# A nanobody against an acidic loop of a Nitrospira DUF3574 protein

Covering a carboxylate is expensive. The group gives up water as an interface closes over it, and the binder has to repay that loss with well-placed hydrogen bonds or positive charge. That is the problem at this site on a DUF3574 domain-containing protein from Nitrospira sp., where a loop carrying an aspartate runs into a helix carrying a glutamate. Beside them, the end of another helix offers a mixture of polar and aromatic side chains.

The target sequence: MLGPYPSMRHARLAFTLLMLLICIGCTSTPPTCLPGTHPIVLDSLYFGTTTPDGVVTEQEWQAFLTDTVGAEFPEGLTSWTGHGRWRNSGGSVAAETSYLLQLAHDGEEARERGLQRLIQTYKTRFHQKAVMRIRSQACRSF

The starting binder, a nanobody (VHH): DVQLQESGGGLVQAGGSLRLSCAASGSLLSFFAVGWWRQAPGKEREFVARIREGGFIFLADSVKGRFTISIDSAENTLALQMNRLKPEDTAVYYCFARNETDYWGQGTQVTVSS

The predicted pose of the binder on its target:
Amino acid sequence: MLGPYPSMRHARLAFTLLMLLICIGCTSTPPTCLPGTHPIVLDSLYFGTTTPDGVVTEQEWQAFLTDTVGAEFPEGLTSWTGHGRWRNSGGSVAAETSYLLQLAHDGEEARERGLQRLIQTYKTRFHQKAVMRIRSQACRSF
Amino acid sequence: DVQLQESGGGLVQAGGSLRLSCAASGSLLSFFAVGWWRQAPGKEREFVARIREGGFIFLADSVKGRFTISIDSAENTLALQMNRLKPEDTAVYYCFARNETDYWGQGTQVTVSS
């Protein structure tokens, strides 16, 4: 006994719904932290130092860490000096000293506003067009 | 609007000294940077010296050891002390101040005769 089989229209609809369900299941989930560890947001910021009126000096960087970053993130920070290299559109390699700042935080809106303020302060104070920001999620323990 | 007015330019013999001043209509300490640029005939404007917020001084390599930049907060003036002047220092010198906007003076002529 043959039951009714779906029309081509119903087969296409069923396939479309199945493909949507598969795509929904492809969303990433937040990382699960092991016992004794806690979820955090890790922001890595890359600060260029070349300016039209000289460089951002180490002394100026340390003052920025103290007066601006320390005010927004008083619990702690990690910073180091890097050496950026990239190829310009003309094919030549550019290089400059970069300062890197790594901030671990709870990801709340107040921390996001603090990040935006310190980025804008750096850009205005040192005549910079952009600060590269890379955000990741991680698990932290002490 | 901020107004900047340079003074102290003139003619000086090579090896001599000259002091430029810049008066501002607003407090010089309120800017992110204040300083000096110069332009020789037929050349692009070039950086000379600046003071950033917090008192951080930077001078171009061509003037290090010869020029000194300072702010007199009581007089609200920016100064450039130029010593051991060379013919290559001949230019129009511009005062600048920067916050969200760049402000420029009209310039003062410095001529160094050999």

All structures here are computed, and every effect on binding is estimated from those models rather than measured. Numbering is sequential along each chain and follows no antibody scheme.

In the starting model, the binder's CDR2 lies against the acidic stretch. Its Arg50 and Arg52 hydrogen-bond to the target loop's backbone and pair with target Glu60, and Arg52 also pairs with target Asp53. Binder Phe56 and Phe58 pack alongside, while framework Trp37 and Phe47 meet target Pro52 and Asp53, respectively. In CDR3, Arg98 spans target Asp53 and His127, and in CDR1, Phe32 rests on target Thr124. Each variant is made from, and compared with, the best design so far, which we call the incumbent.

## CDR2 and its neighbours around the acidic loop

The F32L/F58Y variant is predicted to bind the target better. In CDR1, the smaller Leu32 sits on target Thr124 as the phenylalanine did. In CDR2, Tyr58 adds a hydroxyl and keeps the ring against target Gly54, Val55 and Thr57. The partners are unchanged, so the contacts do not explain the gain, and neither mutation can be credited alone. Both pass into the new incumbent.

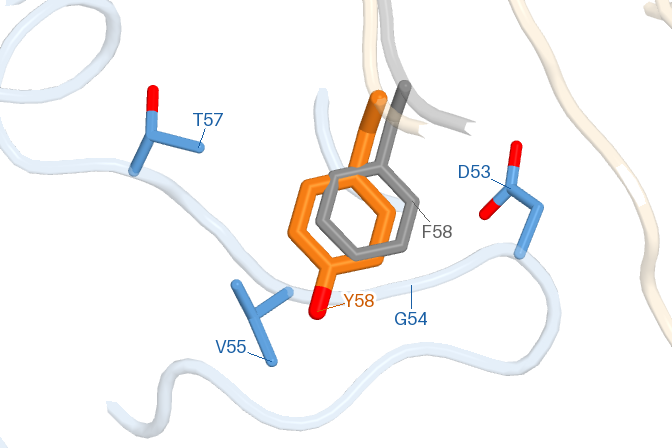
F58Y beside target Asp53, Gly54, Val55 and Thr57, with the old side chain in gray, the new one in orange and the target's residues in blue. Throughout, dashed lines are the polar contacts of just the one model drawn; a bond that most other predictions lack is treated as absent in the text.

In the R52K/F56M variant, interaction with the target is expected to be strongly disfavoured. The incumbent's Arg52 forms salt bridges with target Asp53 and Glu60, hydrogen-bonds to Thr51 and the Val55 backbone, and leans on Glu60 and Phe126. Binder Phe56 covers Gln59, Glu60 and Ala63 on the target helix. Lysine keeps the charge but lacks the flat guanidinium that donates hydrogen bonds in several directions, and methionine replaces a rigid ring with a flexible chain. Either could be why the variant cannot be placed reliably on the target, and the incumbent stays.

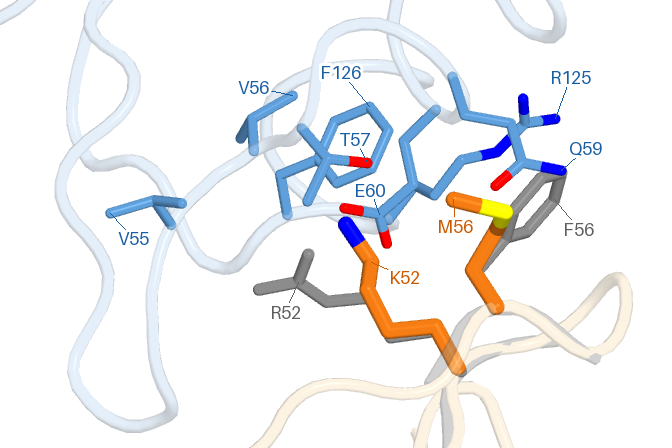
R52K and F56M, laid onto the earlier design's pose, near target Val55, Gln59, Glu60 and Phe126.

For the F56Y/Y58V mutant, the predicted classification is strongly affinity-reducing. It adds a hydroxyl to the binder ring that lay on the target helix, and puts a short, branched valine where tyrosine covered target Gly54, Val55 and Thr57. No trustworthy pose emerges. Valine may fall short of the loop, or the hydroxyl may fit poorly against the helix, and neither mutation is kept.

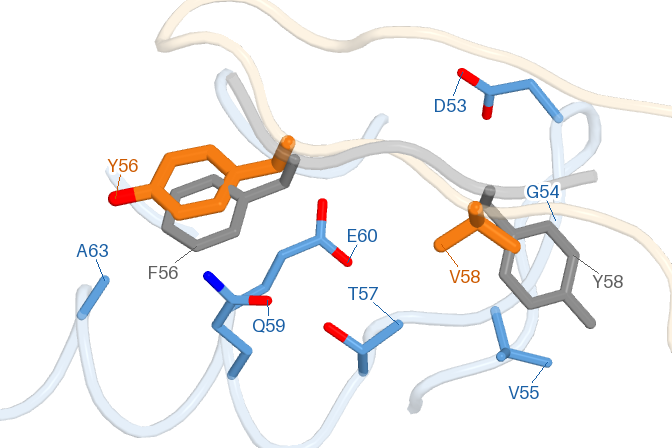
F56Y and Y58V with target Gly54, Val55, Thr57, Gln59, Glu60 and Ala63.

The R50M/R98Q variant is predicted to bind far worse. In the incumbent, Arg50 hydrogen-bonds to the backbone of target Asp53 and Val55 and pairs with Glu60, while binder Arg98 pairs with target Asp53 and rests on His127. Both replacements are neutral, and methionine's side chain cannot donate a hydrogen bond. The modelled complex is too uncertain to read, and we cannot divide the damage between the positions. The variant is dropped.

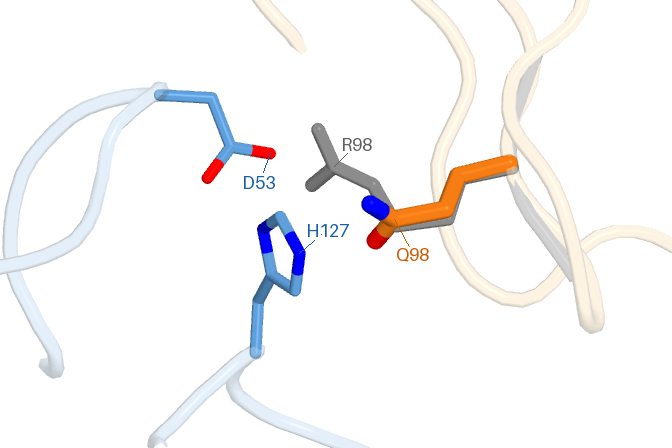
R98Q, laid onto the earlier design's pose, beside target Asp53 and His127.

With R50L/Y58L, the modelled interaction is heavily disfavoured. Leucine at binder position 50 offers nothing polar to the target's loop backbone or Glu60, and at 58 it takes away the flat face that lay over target Gly54 and Val55. Unsatisfied polar groups on the target are a plausible cost, though there is no dependable pose in which to check. The incumbent is unchanged.

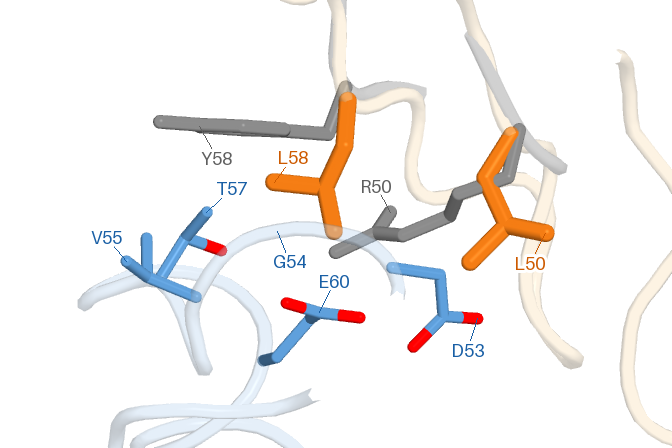
R50L and Y58L, laid onto the earlier design's pose, with target Asp53, Gly54, Val55, Thr57 and Glu60.

Prediction classes the R50K/Y58L mutant as strongly affinity-reducing. Lysine could in principle take over binder Arg50's salt bridge to target Glu60, yet the complex again has no well-defined arrangement, and the variant is discarded. A positive charge at 50 therefore seems insufficient when Leu58 is present. Because this variant and the previous one share Y58L, the missing ring could account for much of both losses.

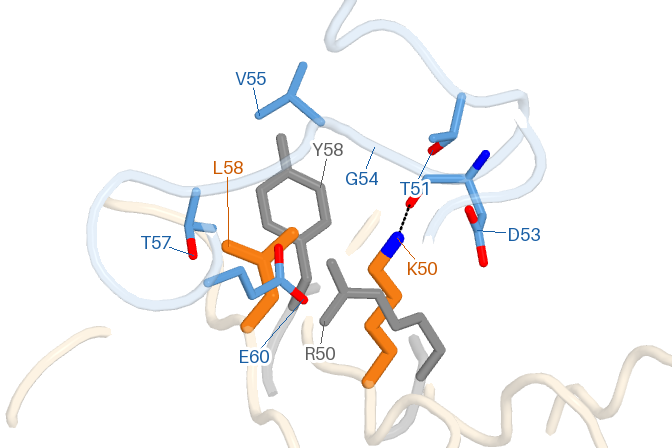
R50K and Y58L near target Thr51, Asp53, Gly54, Val55, Thr57 and Glu60.

## Around target Asp53 and His127

The F96L variant is computed to bind the target better. Binder Phe96, at the base of CDR3, presses against target Asp53, whereas Leu96 makes no lasting contact with the target. This single mutation earns the credit, although a lost contact hardly explains a gain. Perhaps the smaller side chain leaves more room for the aspartate and its polar partners. Leu96 joins the incumbent.

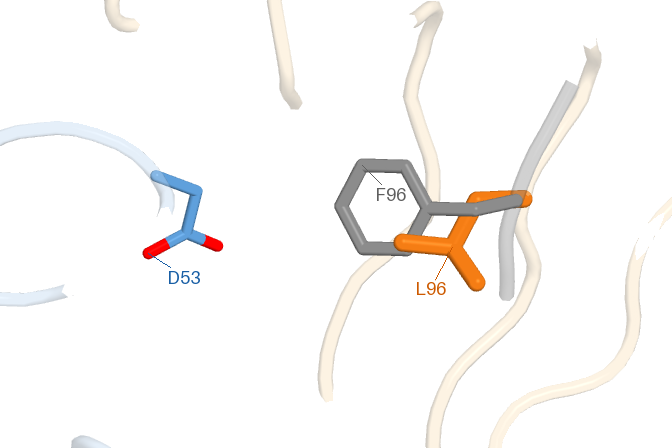
F96L beside target Asp53.

In the L32N/A33V/R98Y variant, interaction is predicted to be strongly disfavoured. In CDR1, Asn32 only grazes target Thr124, where leucine packed. Binder Ala33 brushed target Asp53, and the bulkier valine also reaches Arg125 and His127, all only lightly. In CDR3, Tyr98 lies against target His127 and gives up arginine's salt bridge to Asp53. Looser CDR1 packing may contribute, but the three mutations cannot be separated here, and the incumbent stands.

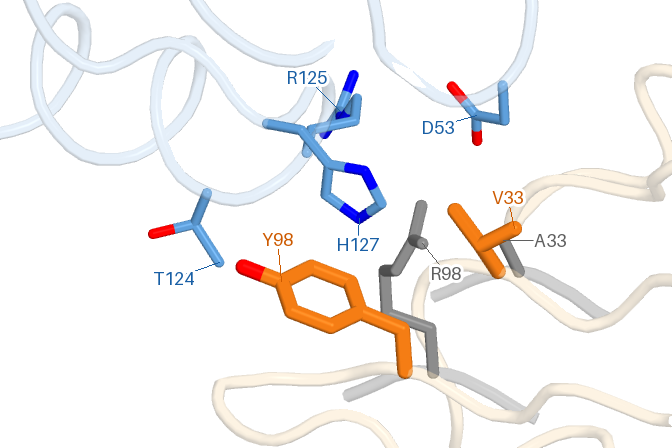
R98Y and A33V with target Asp53, Thr124, Arg125 and His127.

The E53G mutant is classed as roughly affinity-neutral in the prediction. Binder Glu53 sits in CDR2 next to Arg52, but neither it nor the glycine holds a steady contact with the target. That probably explains why removing a negative charge matters so little, even opposite an acidic site. The variant does not displace the incumbent.

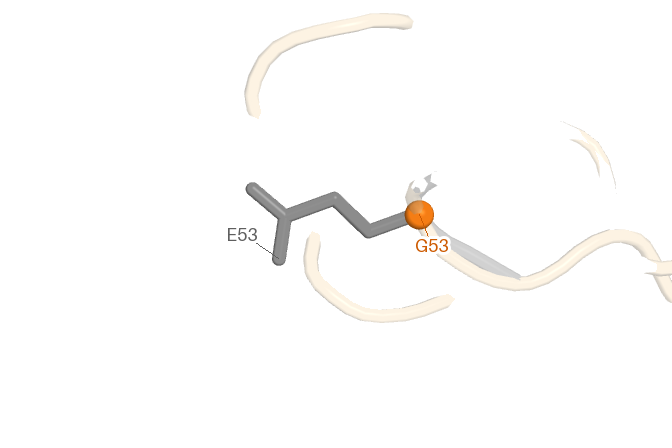
E53G in the binder, with no target residue close enough to be drawn.

The R50N variant is predicted to bind far worse. Binder Asn50 manages a hydrogen bond to target Asp53, but arginine's bonds to the loop backbone and its salt bridge to Glu60 are gone. The disturbance spreads to binder Arg52, which loses its hydrogen bond to target Thr51, its salt bridge to Asp53 and its packing against Glu60. In return, Arg52 picks up the backbone of target Asp53, and binder Arg98 touches target Pro52. Arg50 thus appears both to grip the loop and to keep its neighbour correctly engaged, and it stays.

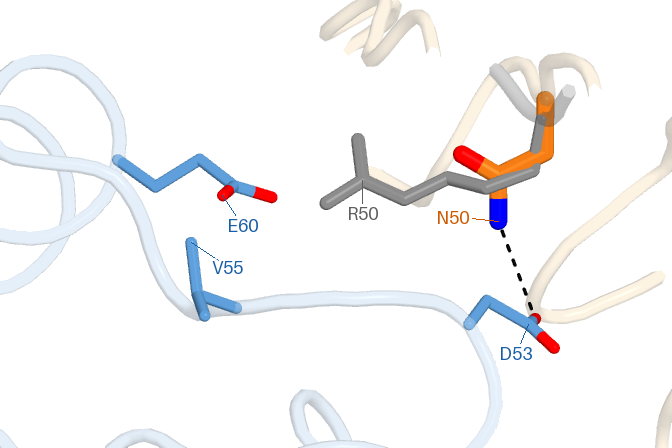
R50N with target Asp53, Val55 and Glu60.

With E53G/R98Y/N99D, interaction with the target is expected to be favoured. Binder position 98 trades its salt bridge to target Asp53 for a tyrosine that hydrogen-bonds to the Thr124 backbone and lies against His127. The binder's unmutated Glu100 now also rests on target Thr124, while binder positions 53 and 99 make no steady contact before or after. CDR3 seems to gain a better hold on this helix end, though Asp99 or Gly53 could be helping indirectly. All three mutations enter the incumbent. Since R98Y also appeared in the unsuccessful L32N/A33V/R98Y variant, that earlier loss probably depended on the residues accompanying it.

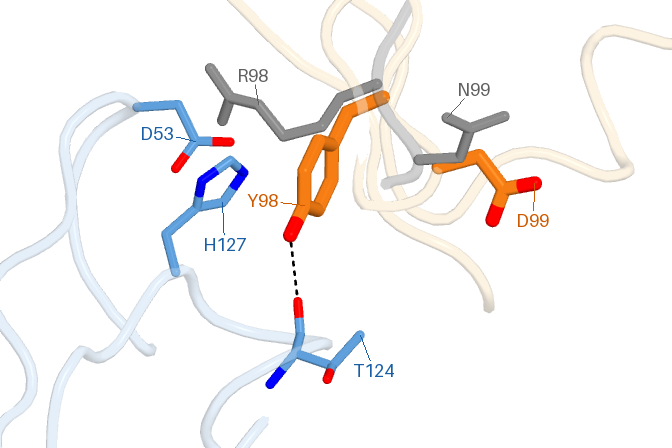
R98Y and N99D near target Asp53, Thr124 and His127.

## The helices at target Glu60 and Thr124

For the F56Y/Y58R mutant, the computed classification is strongly affinity-reducing. The incumbent's Phe56 lies on target Gln59, Glu60 and Ala63, and its Tyr58 on target Gly54 and Val55. The variant finds no convincing placement and is set aside. Extra positive charge is apparently no guarantee at an acidic site, perhaps because position 58 faces uncharged residues that suit a ring. F56Y is equally suspect, as both variants carrying it fare badly.

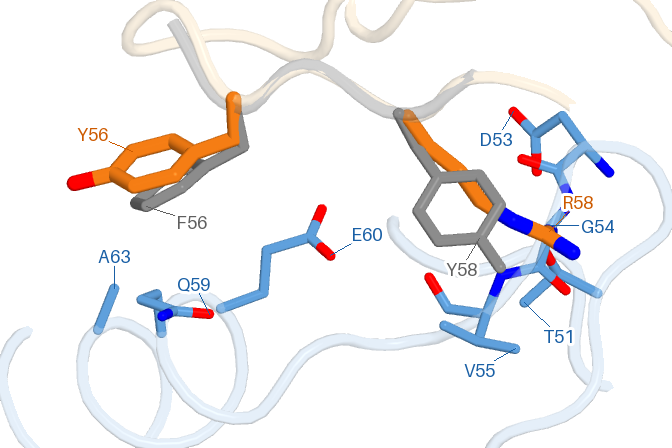
F56Y and Y58R, laid onto the earlier design's pose, with target Gly54, Val55, Gln59, Glu60 and Ala63.

The L32N/D99N variant is predicted to bind worse. Binder Asn32 settles against target Arg125 instead of Thr124, and Asn99 skims Thr124 where the aspartate had no steady contact. Binder Tyr98, though unmutated, loses its hydrogen bond to the backbone of target Thr124. This suggests that Leu32, Asp99 or both help seat the binder at that spot, and the incumbent keeps them.

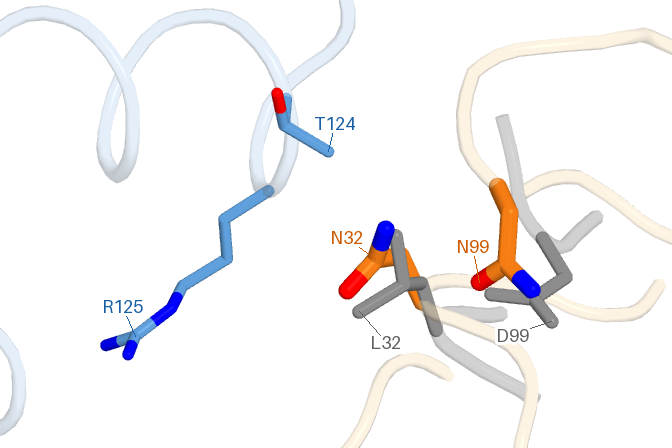
L32N and D99N beside target Thr124 and Arg125.

In the R50G variant, the modelled interaction is severely disfavoured. By this stage binder Arg50 pairs with both Asp53 and Glu60 of the target, as well as bonding to the loop backbone. Glycine removes the whole side chain, and no reliable complex is found. Together with R50N, this is the cleanest evidence that the modelled interface depends on Arg50, which is retained.

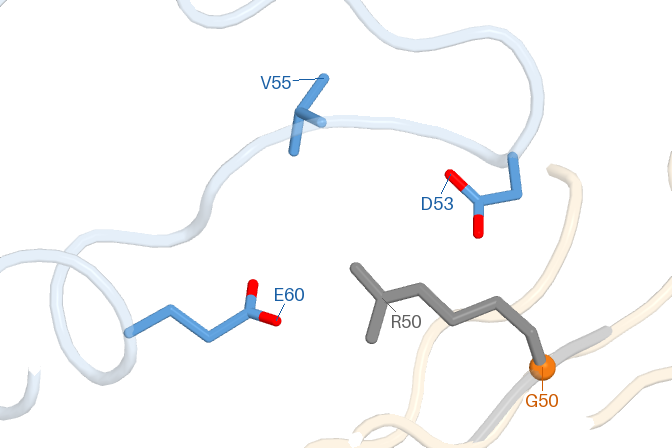
R50G, laid onto the earlier design's pose, with target Asp53, Val55 and Glu60.

Prediction places the L32Q/R52K/E100R mutant in the strongly affinity-reducing class. In the incumbent, Leu32 and Glu100 both touch target Thr124, and Arg52 ties together target Thr51, Asp53, Val55 and Glu60. The variant's pose is too uncertain to show what replaces these contacts, and it is dropped. A second large loss with Lys52 fits a need for the guanidinium, although R52K is not isolated in either case.

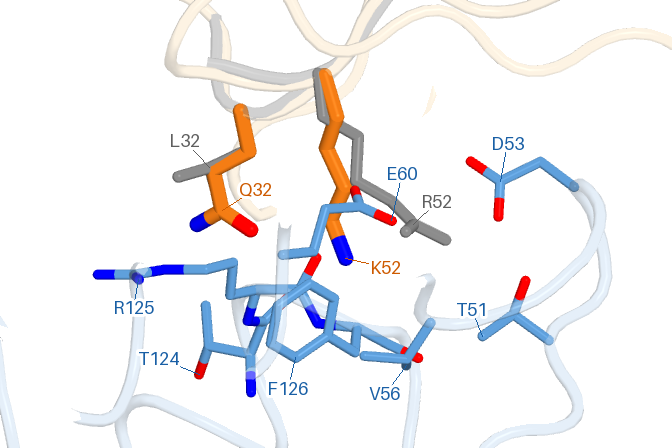
R52K and L32Q, laid onto the earlier design's pose, near target Thr51, Asp53, Glu60, Thr124 and Phe126.

The A33P/Y98D variant is expected to bind far worse. Binder Ala33 has only a glancing contact with target Asp53, but proline removes a backbone NH and may distort the end of CDR1. Aspartate at binder position 98 removes the ring from target His127 and could bring negative charge near Asp53. Without a credible pose both explanations remain conjecture, and the incumbent holds.

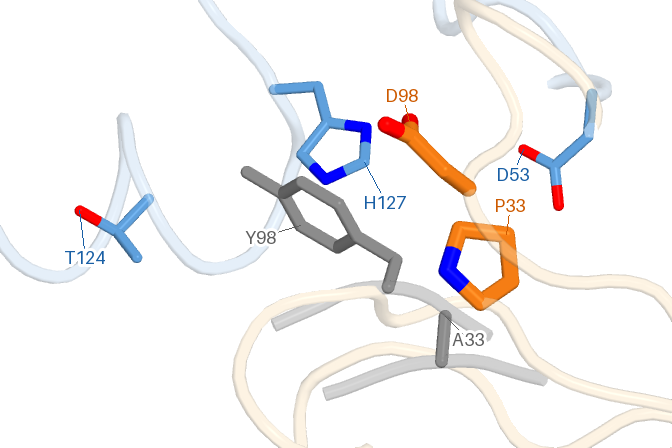
Y98D and A33P with target Asp53, Thr124 and His127.

With Y98T, interaction with the target is predicted to be strongly disfavoured. Threonine keeps a hydroxyl, but is probably too short to reach the backbone of target Thr124, and it has no ring to lay against His127. The binder can no longer be positioned with confidence. This mutation stands alone, so the loss belongs to position 98, and the tyrosine stays.

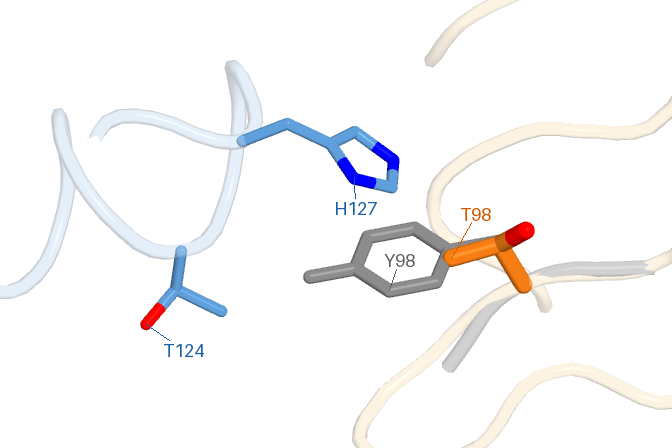
Y98T, laid onto the earlier design's pose, beside target Thr124 and His127.

For the L32D/Y98L mutant, the predicted classification is strongly affinity-reducing. Binder Asp32 puts a charge where leucine packed against target Thr124. Binder Leu98 offers hydrophobic bulk, but can reproduce neither tyrosine's hydrogen bond nor its flat contact with target His127. Either change might explain the absence of a dependable pose, and neither is kept.

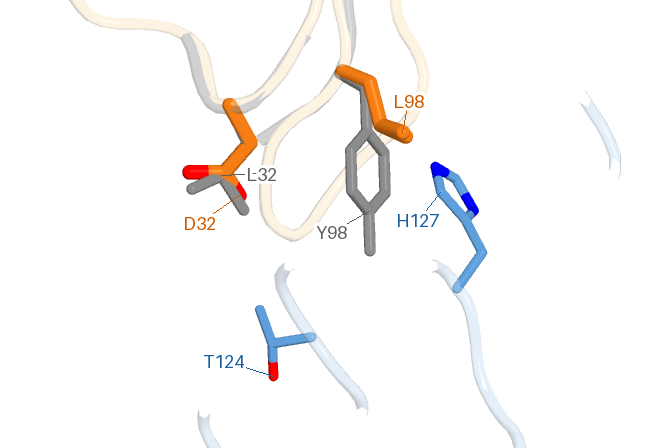
Y98L and L32D, laid onto the earlier design's pose, beside target Thr124 and His127.

## The interface as a whole

The best design overall carries F32L, E53G, F58Y, F96L, R98Y and N99D. It is predicted to bind far better than the starting nanobody, although its interface is modelled with only moderate confidence.

Its sequence: DVQLQESGGGLVQAGGSLRLSCAASGSLLSFLAVGWWRQAPGKEREFVARIRGGGFIYLADSVKGRFTISIDSAENTLALQMNRLKPEDTAVYYCLAYDETDYWGQGTQVTVSS

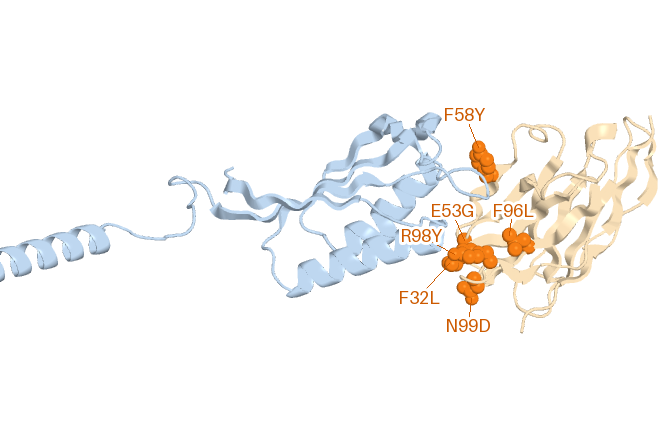
The whole final complex, with the target in pale blue, the binder in pale orange and the side chains that differ from the start as orange spheres.

The predictions favour a binder that meets target Asp53, Glu60 and the loop backbone with arginines at positions 50 and 52. The evidence is direct for Arg50, and rests on contacts and combined mutations for Arg52. Around that polar centre they favour aromatic packing, with binder Phe56 on the helix and Tyr58 on the loop, though neither position is varied alone. Framework Trp37 and Phe47 also line the loop, but are untested.

At target Thr124 and His127, the models favour a nonpolar leucine at binder position 32 and a long, hydrogen-bonding side chain at 98, best of all tyrosine in the company of Leu32, Ala33 and Asp99. They prefer leucine to phenylalanine at 96 and are nearly indifferent between glutamate and glycine at 53. They argue against replacing either CDR2 arginine, even with lysine, and against short side chains at 98. With less certainty, because these changes come only in combination, they also argue against polar residues at 32, valine or proline at 33, replacing Phe56, and giving up the ring at 58.